Mutating a nanobody against a Paenibacillus DUF3006 protein

The starting design was a nanobody that lay across both a helix and the neighbouring strands of its target, a DUF3006 domain-containing protein from Paenibacillus. All structures were computed, and effects on binding were judged by a model's score for the interface, with nothing measured.

Target sequence: MRKGIIDRIEGEYAVIEFDGKTEDVLRSELPAEVKAGDTLVFGEGKVIIDTEATASRKEEIDSLMDELFEE

Starting nanobody: QVQLQESGGGLVMTGGSLRLSCAVSGRIDDNYAMAWFRQAPGKEREFVSGMSWSDDKTYSADSVKDRFTISRDKTKNTVYLQMNSLKPEDTAVYYCAALKFTPRTRDNGIRISPYWGQGTQVTVSS

Predicted starting complex, target first:
């Protein structure tokens, strides 16, 4: 099982970070609803969005925003 | 890459108002925060106001909280700072910033990557 995080979407490609390195992956190879920040799991010839991991990372970003801008 | 261009600065009398604009070139998504900073001569750059790109949550320094309002227009890819009741101590170069939050796969860390505009001068005279 391989995990990636979508850094950004550029036209027909998603730029996905895998273990510190980015790769361009065709959007047609991914679930249609993917967006930047989504955590994806690749395995057994399929790709799924890890919604729990995605939500957890978003919550971390919101907390960092609070810490960075408070005070 | 994200590029930022501020406009709307100028000279204004104490008690006056100005609206700064920050045009954003490039793709902005829900993992960005937008902010305004300012730097007066001889002082360090300080936070003024910020907001998440994805929702309406905003942040402001105590010194400007009741007078300045940050907002954005997603269709124009533009961030604004409405400055009311201006005081001489608000005189500074105002910088727009975009902060990209990048989650990492290896750990639970989040990388923060700042992008800065070139600044716009605001001068408040008495």
């Amino acid at each position: 099982m391989r995990k990636g995080i979508i850094d950004r979407i550029e036209g027909e490609y998603a730029v996905i970070e895998f273990d510190g390195k980015t790769e361009d992956v065709l959007r047609s190879e991914l679930p249609a609803e993917v967006k930047a920040g989504d955590t994806l799991v690749f395995g057994e010839g399929k790709v799924i969005i890890d919604t729990e991991a995605t939500a957890s990372r978003k919550e971390e970003i919101d907390s960092l925003m609070d810490e960075l801008f408070e005070e | 890459q994200v590029q930022l261009q501020e406009s709307g600065g100028g000279l204004v009398m104490t008690g006056g108002s100005l609206r700064l604009s920050c045009a954003v070139s490039g793709r902005i998504d829900d993992n960005y925060a937008m902010a305004w900073f300012r730097q007066a001569p001889g002082k360090e750059r300080e936070f003024v106001s910020g907001m998440s790109w994805s929702d309406d949550k905003t942040y402001s320094a105590d010194s400007v909280k009741d007078r300045f309002t940050i907002s954005r227009d997603k269709t124009k890819n533009t961030v604004y700072l409405q400055m009311n009741s201006l005081k001489p101590e608000d005189t500074a170069v105002y910088y727009c910033a975009a902060l990209k939050f990048t989650p990492r796969t290896r750990d639970n860390g989040i990388r923060i990557s700042p992008y800065w505009g070139q600044g716009t001068q605001v001068t408040v005279s008495s």

Residues are numbered sequentially along each chain, not by an antibody scheme. The nanobody's CDR3 loop made most of the contacts, reaching the target's strands at Ile5, Asp7 and Glu17 and its helix from Arg57 to Phe69. CDR1, CDR2 and framework residue Phe47 gathered mainly around the target's Met65, Asp66 and Phe69. Below, mutated residues always belong to the nanobody, and the residues they touch to the target.

The first step combined Tyr32Trp in CDR1 with Phe101Asn in CDR3. Tyr32 had only grazed Met65, whereas Phe101 lay against Ile61, Leu64, Met65 and Leu68. The variant was less likely to bind, by the model, which could not place it reliably. A small polar amide was probably a poor substitute for an aromatic ring on this hydrophobic face of the helix.

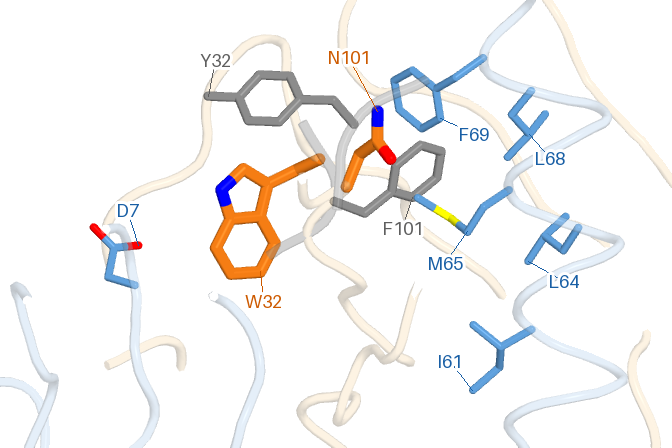
Phe101Asn and Tyr32Trp near the target's Ile61, Leu64, Met65 and Leu68, with old side chains gray, new ones orange and target residues blue. These views use one predicted model apiece and draw its polar contacts as dashes; the text follows the consensus of the predictions, so the two can differ.

Next came Asp29Asn and Thr105Val. Asp29 rested on Ala36, while Thr105 touched Gly4 and Ile5 and hydrogen-bonded to Glu17 and the backbone of Asp19. By the score this pair was inferior, and its position on the target was uncertain. Valine keeps threonine's branched shape without the hydroxyl, so it may have given up hydrogen bonds and gained no reach in return.

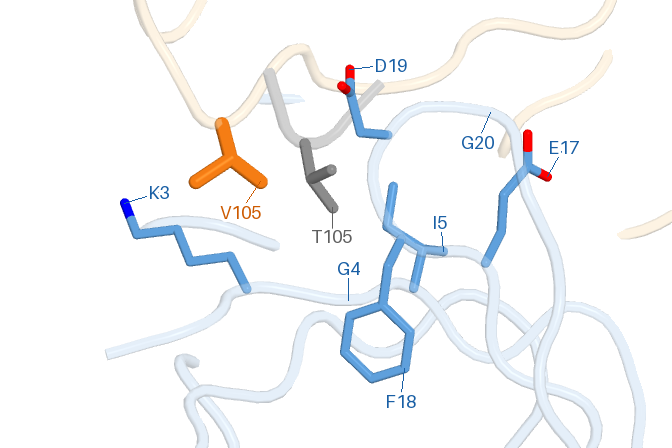
Thr105Val beside the target's Ile5, Glu17 and Asp19.

Ala33Glu and Pro103Trp changed an alanine that met Met65 and Phe69 and a proline that sat against Ile5 and Arg57. The model rated binding less likely and found no dependable arrangement. Either a charge beside hydrophobic residues or a bulky ring between strand and helix could have been responsible.

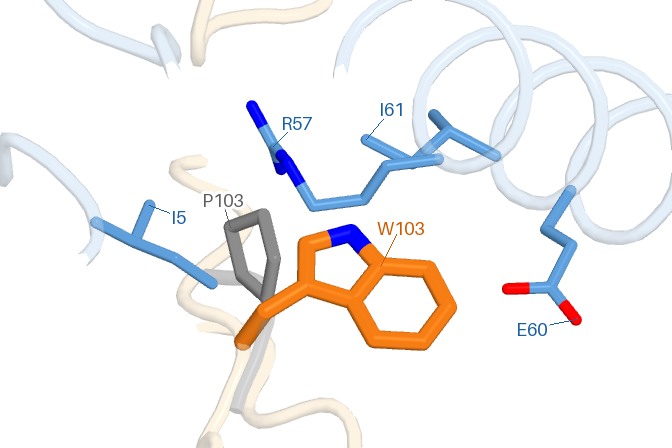
Pro103Trp with the target's Ile5, Arg57 and Ile61.

Asn31Ser was paired with Gly109Leu. Asn31 hydrogen-bonded to the backbone of Ala36, and Gly109 used its own backbone to bond to Arg57. The result scored as inferior, with no trustworthy complex to inspect. Serine may have been too short for the bond, or leucine may have disturbed a turn suited to glycine.

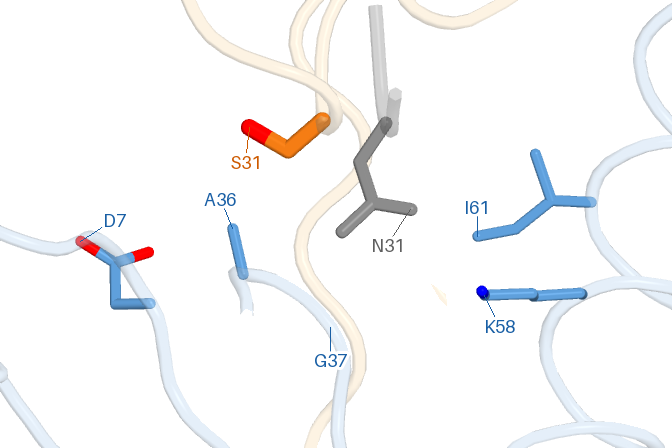
Asn31Ser near the target's Ala36 and Gly37.

The following step made Ser52Tyr and Ser54Asp in CDR2, plus Arg106Lys in CDR3. Ser52 touched Met65, Ser54 brushed Lys58, and Arg106 formed a salt bridge and a hydrogen bond with Asp19. Binding became less likely, by the model, and the placement was unreliable. Crowding of Met65 by the much larger tyrosine was one possible cause.

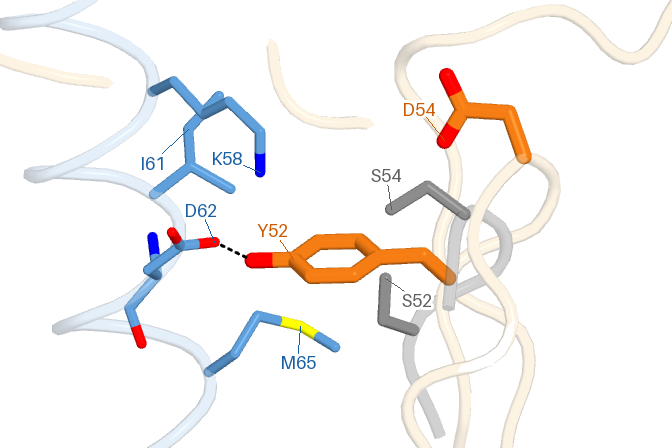
Ser52Tyr and Ser54Asp facing the target's Lys58 and Met65.

Lys100Pro and Thr102Ala altered two residues near Asp7, which formed a salt bridge with the lysine and lightly touched the threonine. This variant was inferior by the score and could not be positioned with confidence. Proline cannot form that bridge and restricts the backbone, and either effect might have unsettled CDR3.

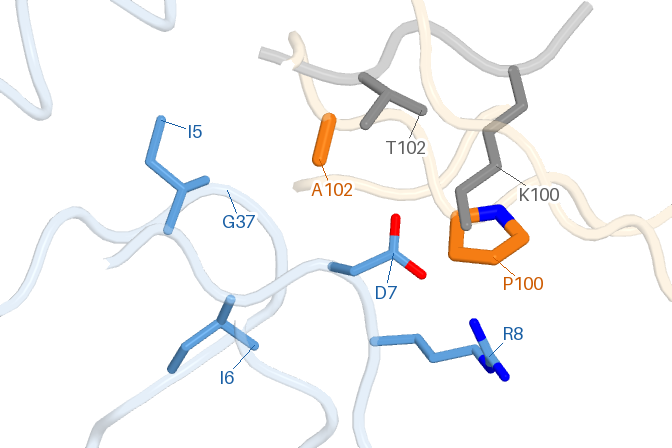
Lys100Pro and Thr102Ala near the target's Asp7 and Arg8.

Lys100Arg and Thr105Leu were then tried together. Lys100 paired with Asp7, close to the like-charged Arg8, and Thr105 made its hydrogen bonds to Glu17 and Asp19. The model judged this variant far more likely to bind, and it became the best design so far. Arg100 kept the salt bridge and added a hydrogen bond to the backbone of Asp7. Leu105 lay against Lys3 and Ile5 and retained the backbone bond to Glu17. The nanobody's Arg106 also gained a backbone bond to Glu17, although it lost its bridge to Asp19. Arginine's extra hydrogen-bond donors and leucine's longer nonpolar reach could both have helped.

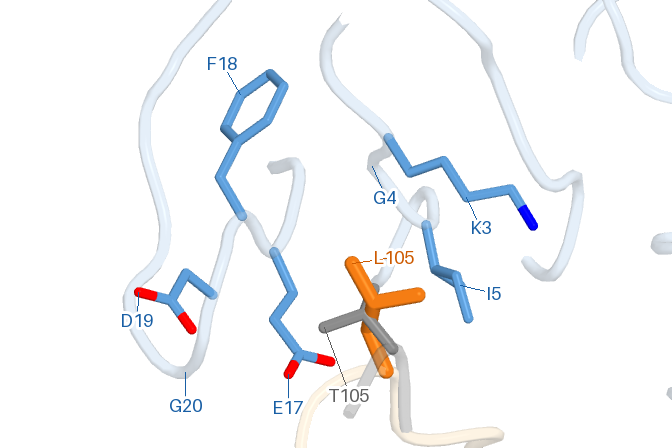
Thr105Leu among the target's Lys3, Ile5 and Glu17.

On this new background, Asp29Lys and Pro103Ile replaced an aspartate that just reached Ala36 and a proline nestled against Ile5, Gly37 and Arg57. The score marked the variant as far inferior, and no convincing complex emerged. Isoleucine is nonpolar but lacks proline's ring, which may have held the loop in shape, though the charge reversal could also have contributed.

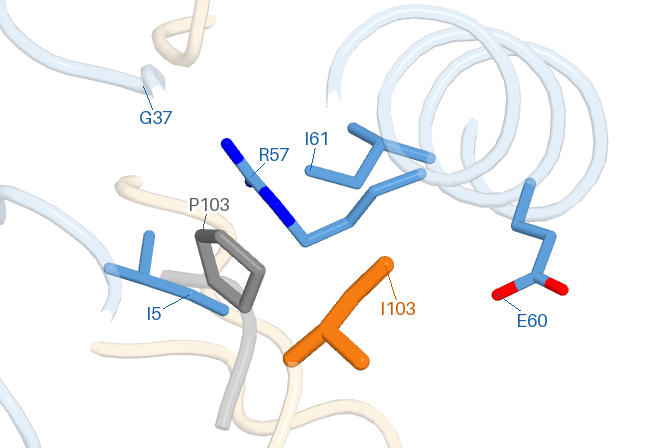
Pro103Ile beside the target's Ile5, Gly37 and Arg57.

Tyr32Trp returned, now with Ala33Phe. Tyr32 had marginal contact with Met65, and Ala33 met both Met65 and Phe69. The pair was superior by the score and was carried forward. Each new ring kept its predecessor's partners, while the nanobody's Thr102 settled onto Asp7 and its Pro103 onto Ile61. Hydrogen bonds from its Arg27 and Asn31 to the target backbone disappeared, as did the contact of its Ala35 with Phe69. The larger rings may have shifted how the nanobody sat. Tolerance of Trp32 here also pointed to Phe101Asn as the likelier cause of the first step's loss.

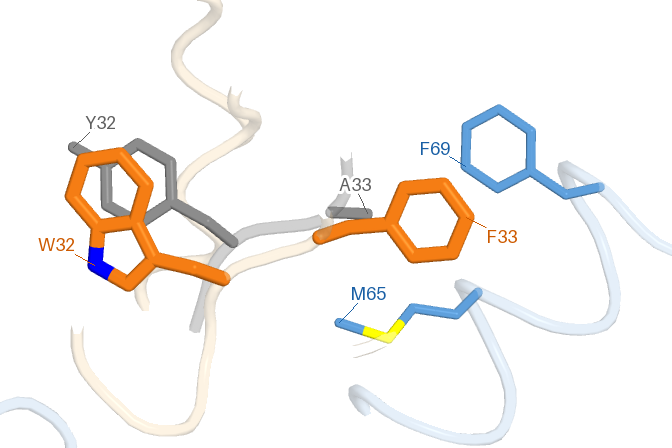
Ala33Phe and Tyr32Trp next to the target's Met65 and Phe69.

The next step combined the reversal Phe33Ala with Arg106Tyr. Phe33 lay on Met65 and Phe69, and Arg106 bonded to Glu17 and Asp19 and touched Gly20. By the model, binding was about as likely as before, so neither mutation was kept. Ala33 met the same partners, and the nanobody's Ala35 regained Phe69. Tyr106 preserved the backbone bond to Glu17 and rested on Asp19 and Gly20. Unless two effects cancelled, neither position depended on its previous side chain.

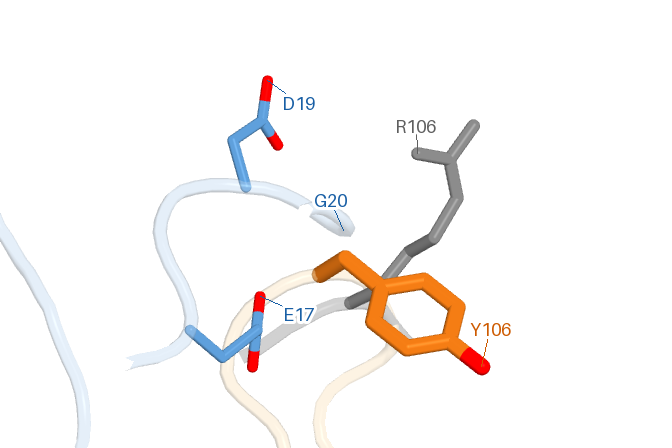
Arg106Tyr with the target's Glu17, Asp19 and Gly20.

Pro103Gln and Gly109Tyr both fell near the target's Arg57. Pro103 touched it along with Ile5, Gly37 and Ile61, and the backbone of Gly109 hydrogen-bonded to it. This design was much less likely to bind, by the model, and had no well-defined placement. Exchanging two compact residues with distinctive backbone preferences for larger ones plausibly distorted CDR3.

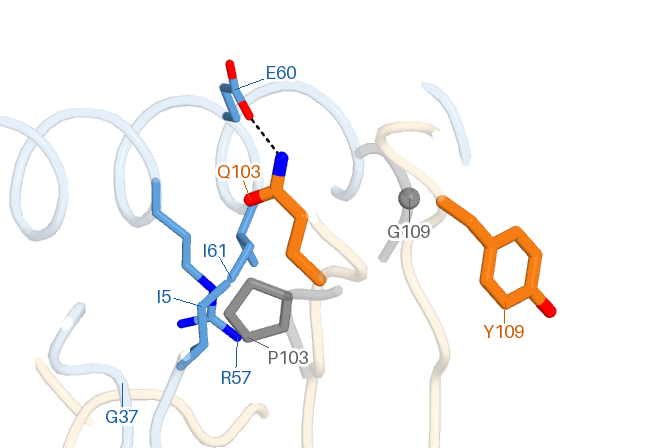
Pro103Gln and Gly109Tyr around the target's Ile5, Arg57 and Ile61.

Asn31Glu and Ile110Trp probed the helix, where Asn31 now touched Ile61 and Ile110 fitted against Glu60, Ile61 and Leu64. The outcome was far inferior by the score, with the binding geometry left in doubt. Tryptophan may have been too large for the site, or glutamate unwelcome beside Ile61.

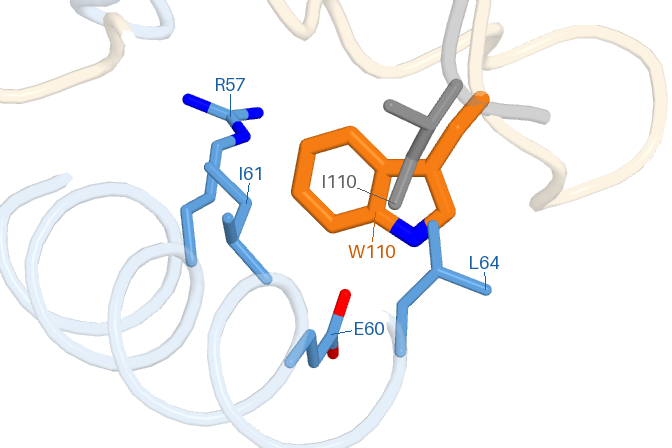
Ile110Trp against the target's Glu60, Ile61 and Leu64.

Asp55Asn, Arg106Ala and Ser113Glu followed. Asp55 and Ser113 had no persistent partners, whereas Arg106 contacted Glu17, Asp19 and Gly20. The model found binding more likely, making this the best design so far. Ala106 kept the backbone bond to Glu17 and touched Asp19, Asn55 skimmed the target's Asp62, and Glu113 stayed clear of the target. Removing a negative charge near that aspartate may have eased repulsion, but the contacts did not clearly explain the gain.

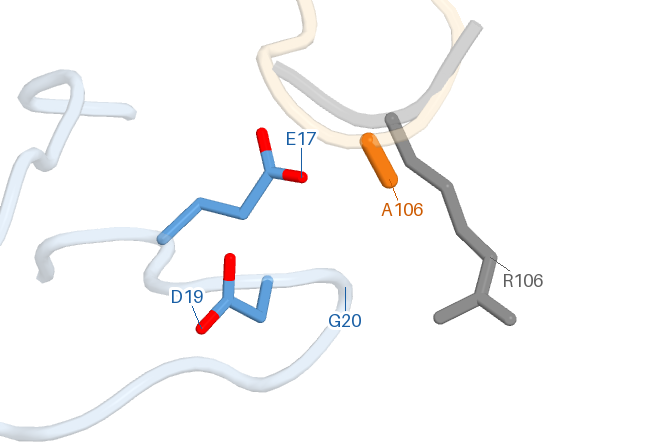
Arg106Ala beside the target's Glu17, Asp19 and Gly20.

Phe33Leu was then coupled with Tyr59His in CDR2. Phe33 met Met65 and Phe69, while Tyr59 spread over Met65, Asp66, Phe69 and Glu70 and hydrogen-bonded to Asp66. The score ranked the variant as inferior. Leu33 kept both partners, but His59 retained only Phe69, and the nanobody's Lys57 lost a salt bridge to Glu70. Since even alanine had been tolerated at position 33, the loss of tyrosine was the likelier cause.

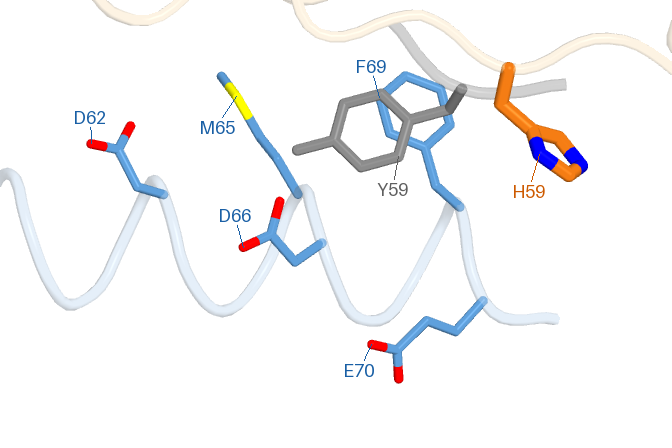
Tyr59His near the target's Met65, Asp66, Phe69 and Glu70.

Asn31Val and Tyr59Lys changed the asparagine on Ile61 and the same widely connected tyrosine. Binding was far less likely, according to the model. Val31 made only glancing contact with Ala36 and Met65. Lys59 touched Asp66 and Phe69 but formed neither a hydrogen bond nor a salt bridge, and the bridge from the nanobody's Lys57 to Glu70 was lost again. A positive charge apparently could not replace a broad ring and hydroxyl, although Val31 may have shared the blame.

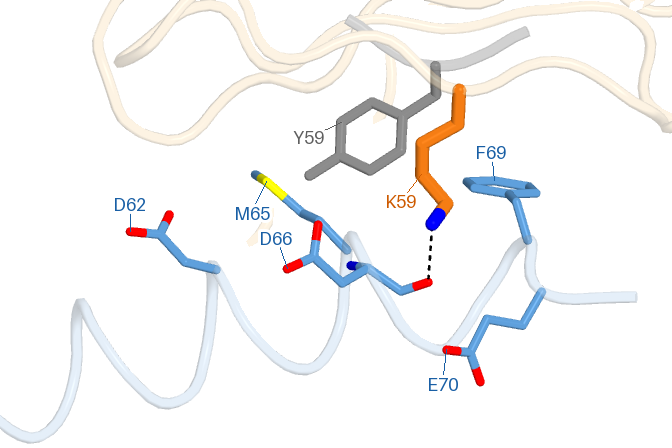
Tyr59Lys with the target's Met65, Asp66, Phe69 and Glu70.

Arg100Lys was tested with Gly109Glu. Arg100 held Asp7 through both a salt bridge and a hydrogen bond to its backbone, and Gly109 bonded to Arg57. This combination proved inferior by the score. Lys100 kept only the salt bridge, and Glu109 kept the backbone bond without pairing its charge with Arg57. The result was consistent with a preference for arginine at 100, glycine at 109, or both.

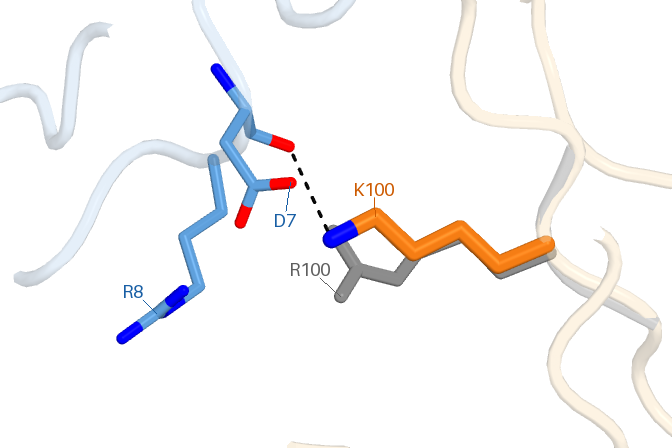
Arg100Lys beside the target's Asp7 and Arg8.

Ala106Tyr and Arg111Thr replaced an alanine that contacted Glu17 and Asp19 and an arginine that formed another salt bridge to Asp7. The score was essentially unchanged, and the pair was not adopted. Tyr106 lay over Glu17, Asp19 and Gly20 with its backbone bond intact, while Thr111 had no lasting partner. Either the bridge mattered little or the added surface compensated for it.

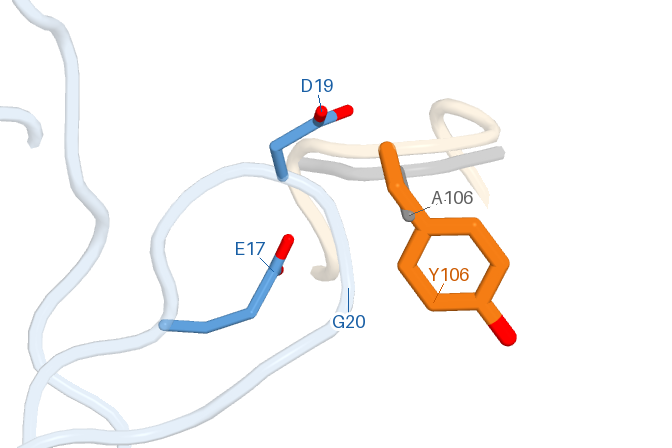
Ala106Tyr over the target's Glu17, Asp19 and Gly20.

Lys57Glu in CDR2 was combined with Ile112Val in CDR3. Lys57 formed salt bridges with Asp66 and Glu70, and Ile112 only brushed Leu64 and Leu68. By the model, the variant was less likely to bind. Glu57 lost both bridges and put a negative charge near Asp66, and the nanobody's Tyr59 slipped off Met65. Val112 still grazed Leu64, so the charge reversal was the more plausible cause.

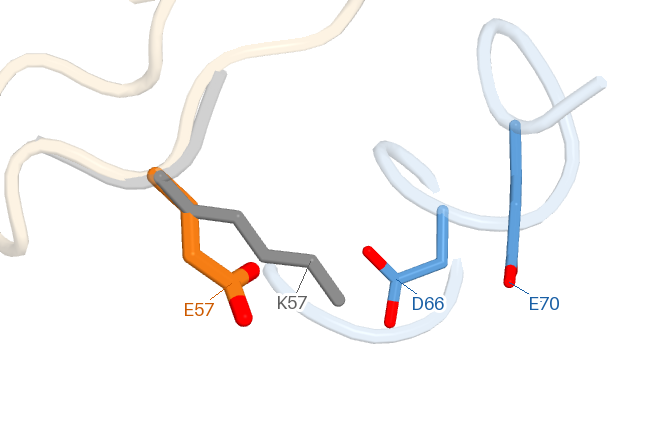
Lys57Glu facing the target's Asp66 and Glu70.

Asn31Ile and Pro103Val changed two residues that touched Ile61, the proline also meeting Ile5, Gly37 and Arg57. The design scored as far inferior, and the model could not settle on a position for it. Valine is close to proline in size, which hinted that the ring's hold on the backbone mattered, though Ile31 could also have been at fault.

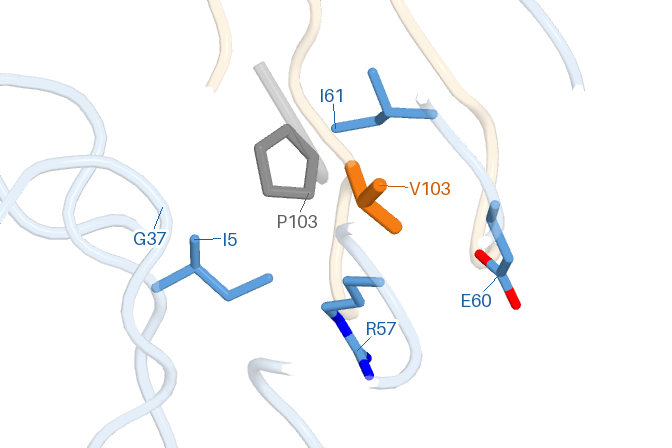
Pro103Val among the target's Ile5, Gly37, Arg57 and Ile61.

The best design overall carried Tyr32Trp, Ala33Phe, Asp55Asn, Lys100Arg, Thr105Leu, Arg106Ala and Ser113Glu. It was far more likely to bind than the starting design, by the model, and its interface was predicted with confidence.

Final nanobody: QVQLQESGGGLVMTGGSLRLSCAVSGRIDDNWFMAWFRQAPGKEREFVSGMSWSNDKTYSADSVKDRFTISRDKTKNTVYLQMNSLKPEDTAVYYCAALRFTPRLADNGIRIEPYWGQGTQVTVSS

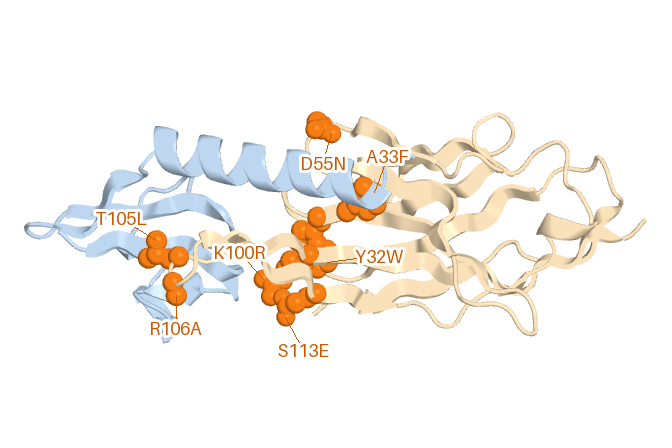
The final complex, with the target pale blue, the nanobody pale orange and side chains that differ from the start as orange spheres.

Because mutations were always made in groups, the preferences at single positions remain inferences. Along the target's helix, the predictions favored hydrophobic cover of Ile61, Leu64, Met65, Leu68 and Phe69, supplied chiefly by the nanobody's Phe101, Ile110 and Tyr59. The target's acidic Asp66 and Glu70 suited the positive charge of Lys57, with Tyr59 also hydrogen-bonding to Asp66. At the strands, the favored arrangement had Arg100 holding the target's Asp7, Leu105 covering its Lys3 and Ile5, and the CDR3 backbone bonding to its Glu17. Compact Pro103 and Gly109 suited the space around the target's Arg57.

Nanobody position 106 accepted small or large side chains, probably because its backbone did the work, and position 33 accepted either alanine or phenylalanine. The predictions argued against a small polar residue at 101, a negative charge at 57 and extra bulk at 110. They also disfavored every variant that replaced Asn31, Tyr59, Pro103 or Gly109.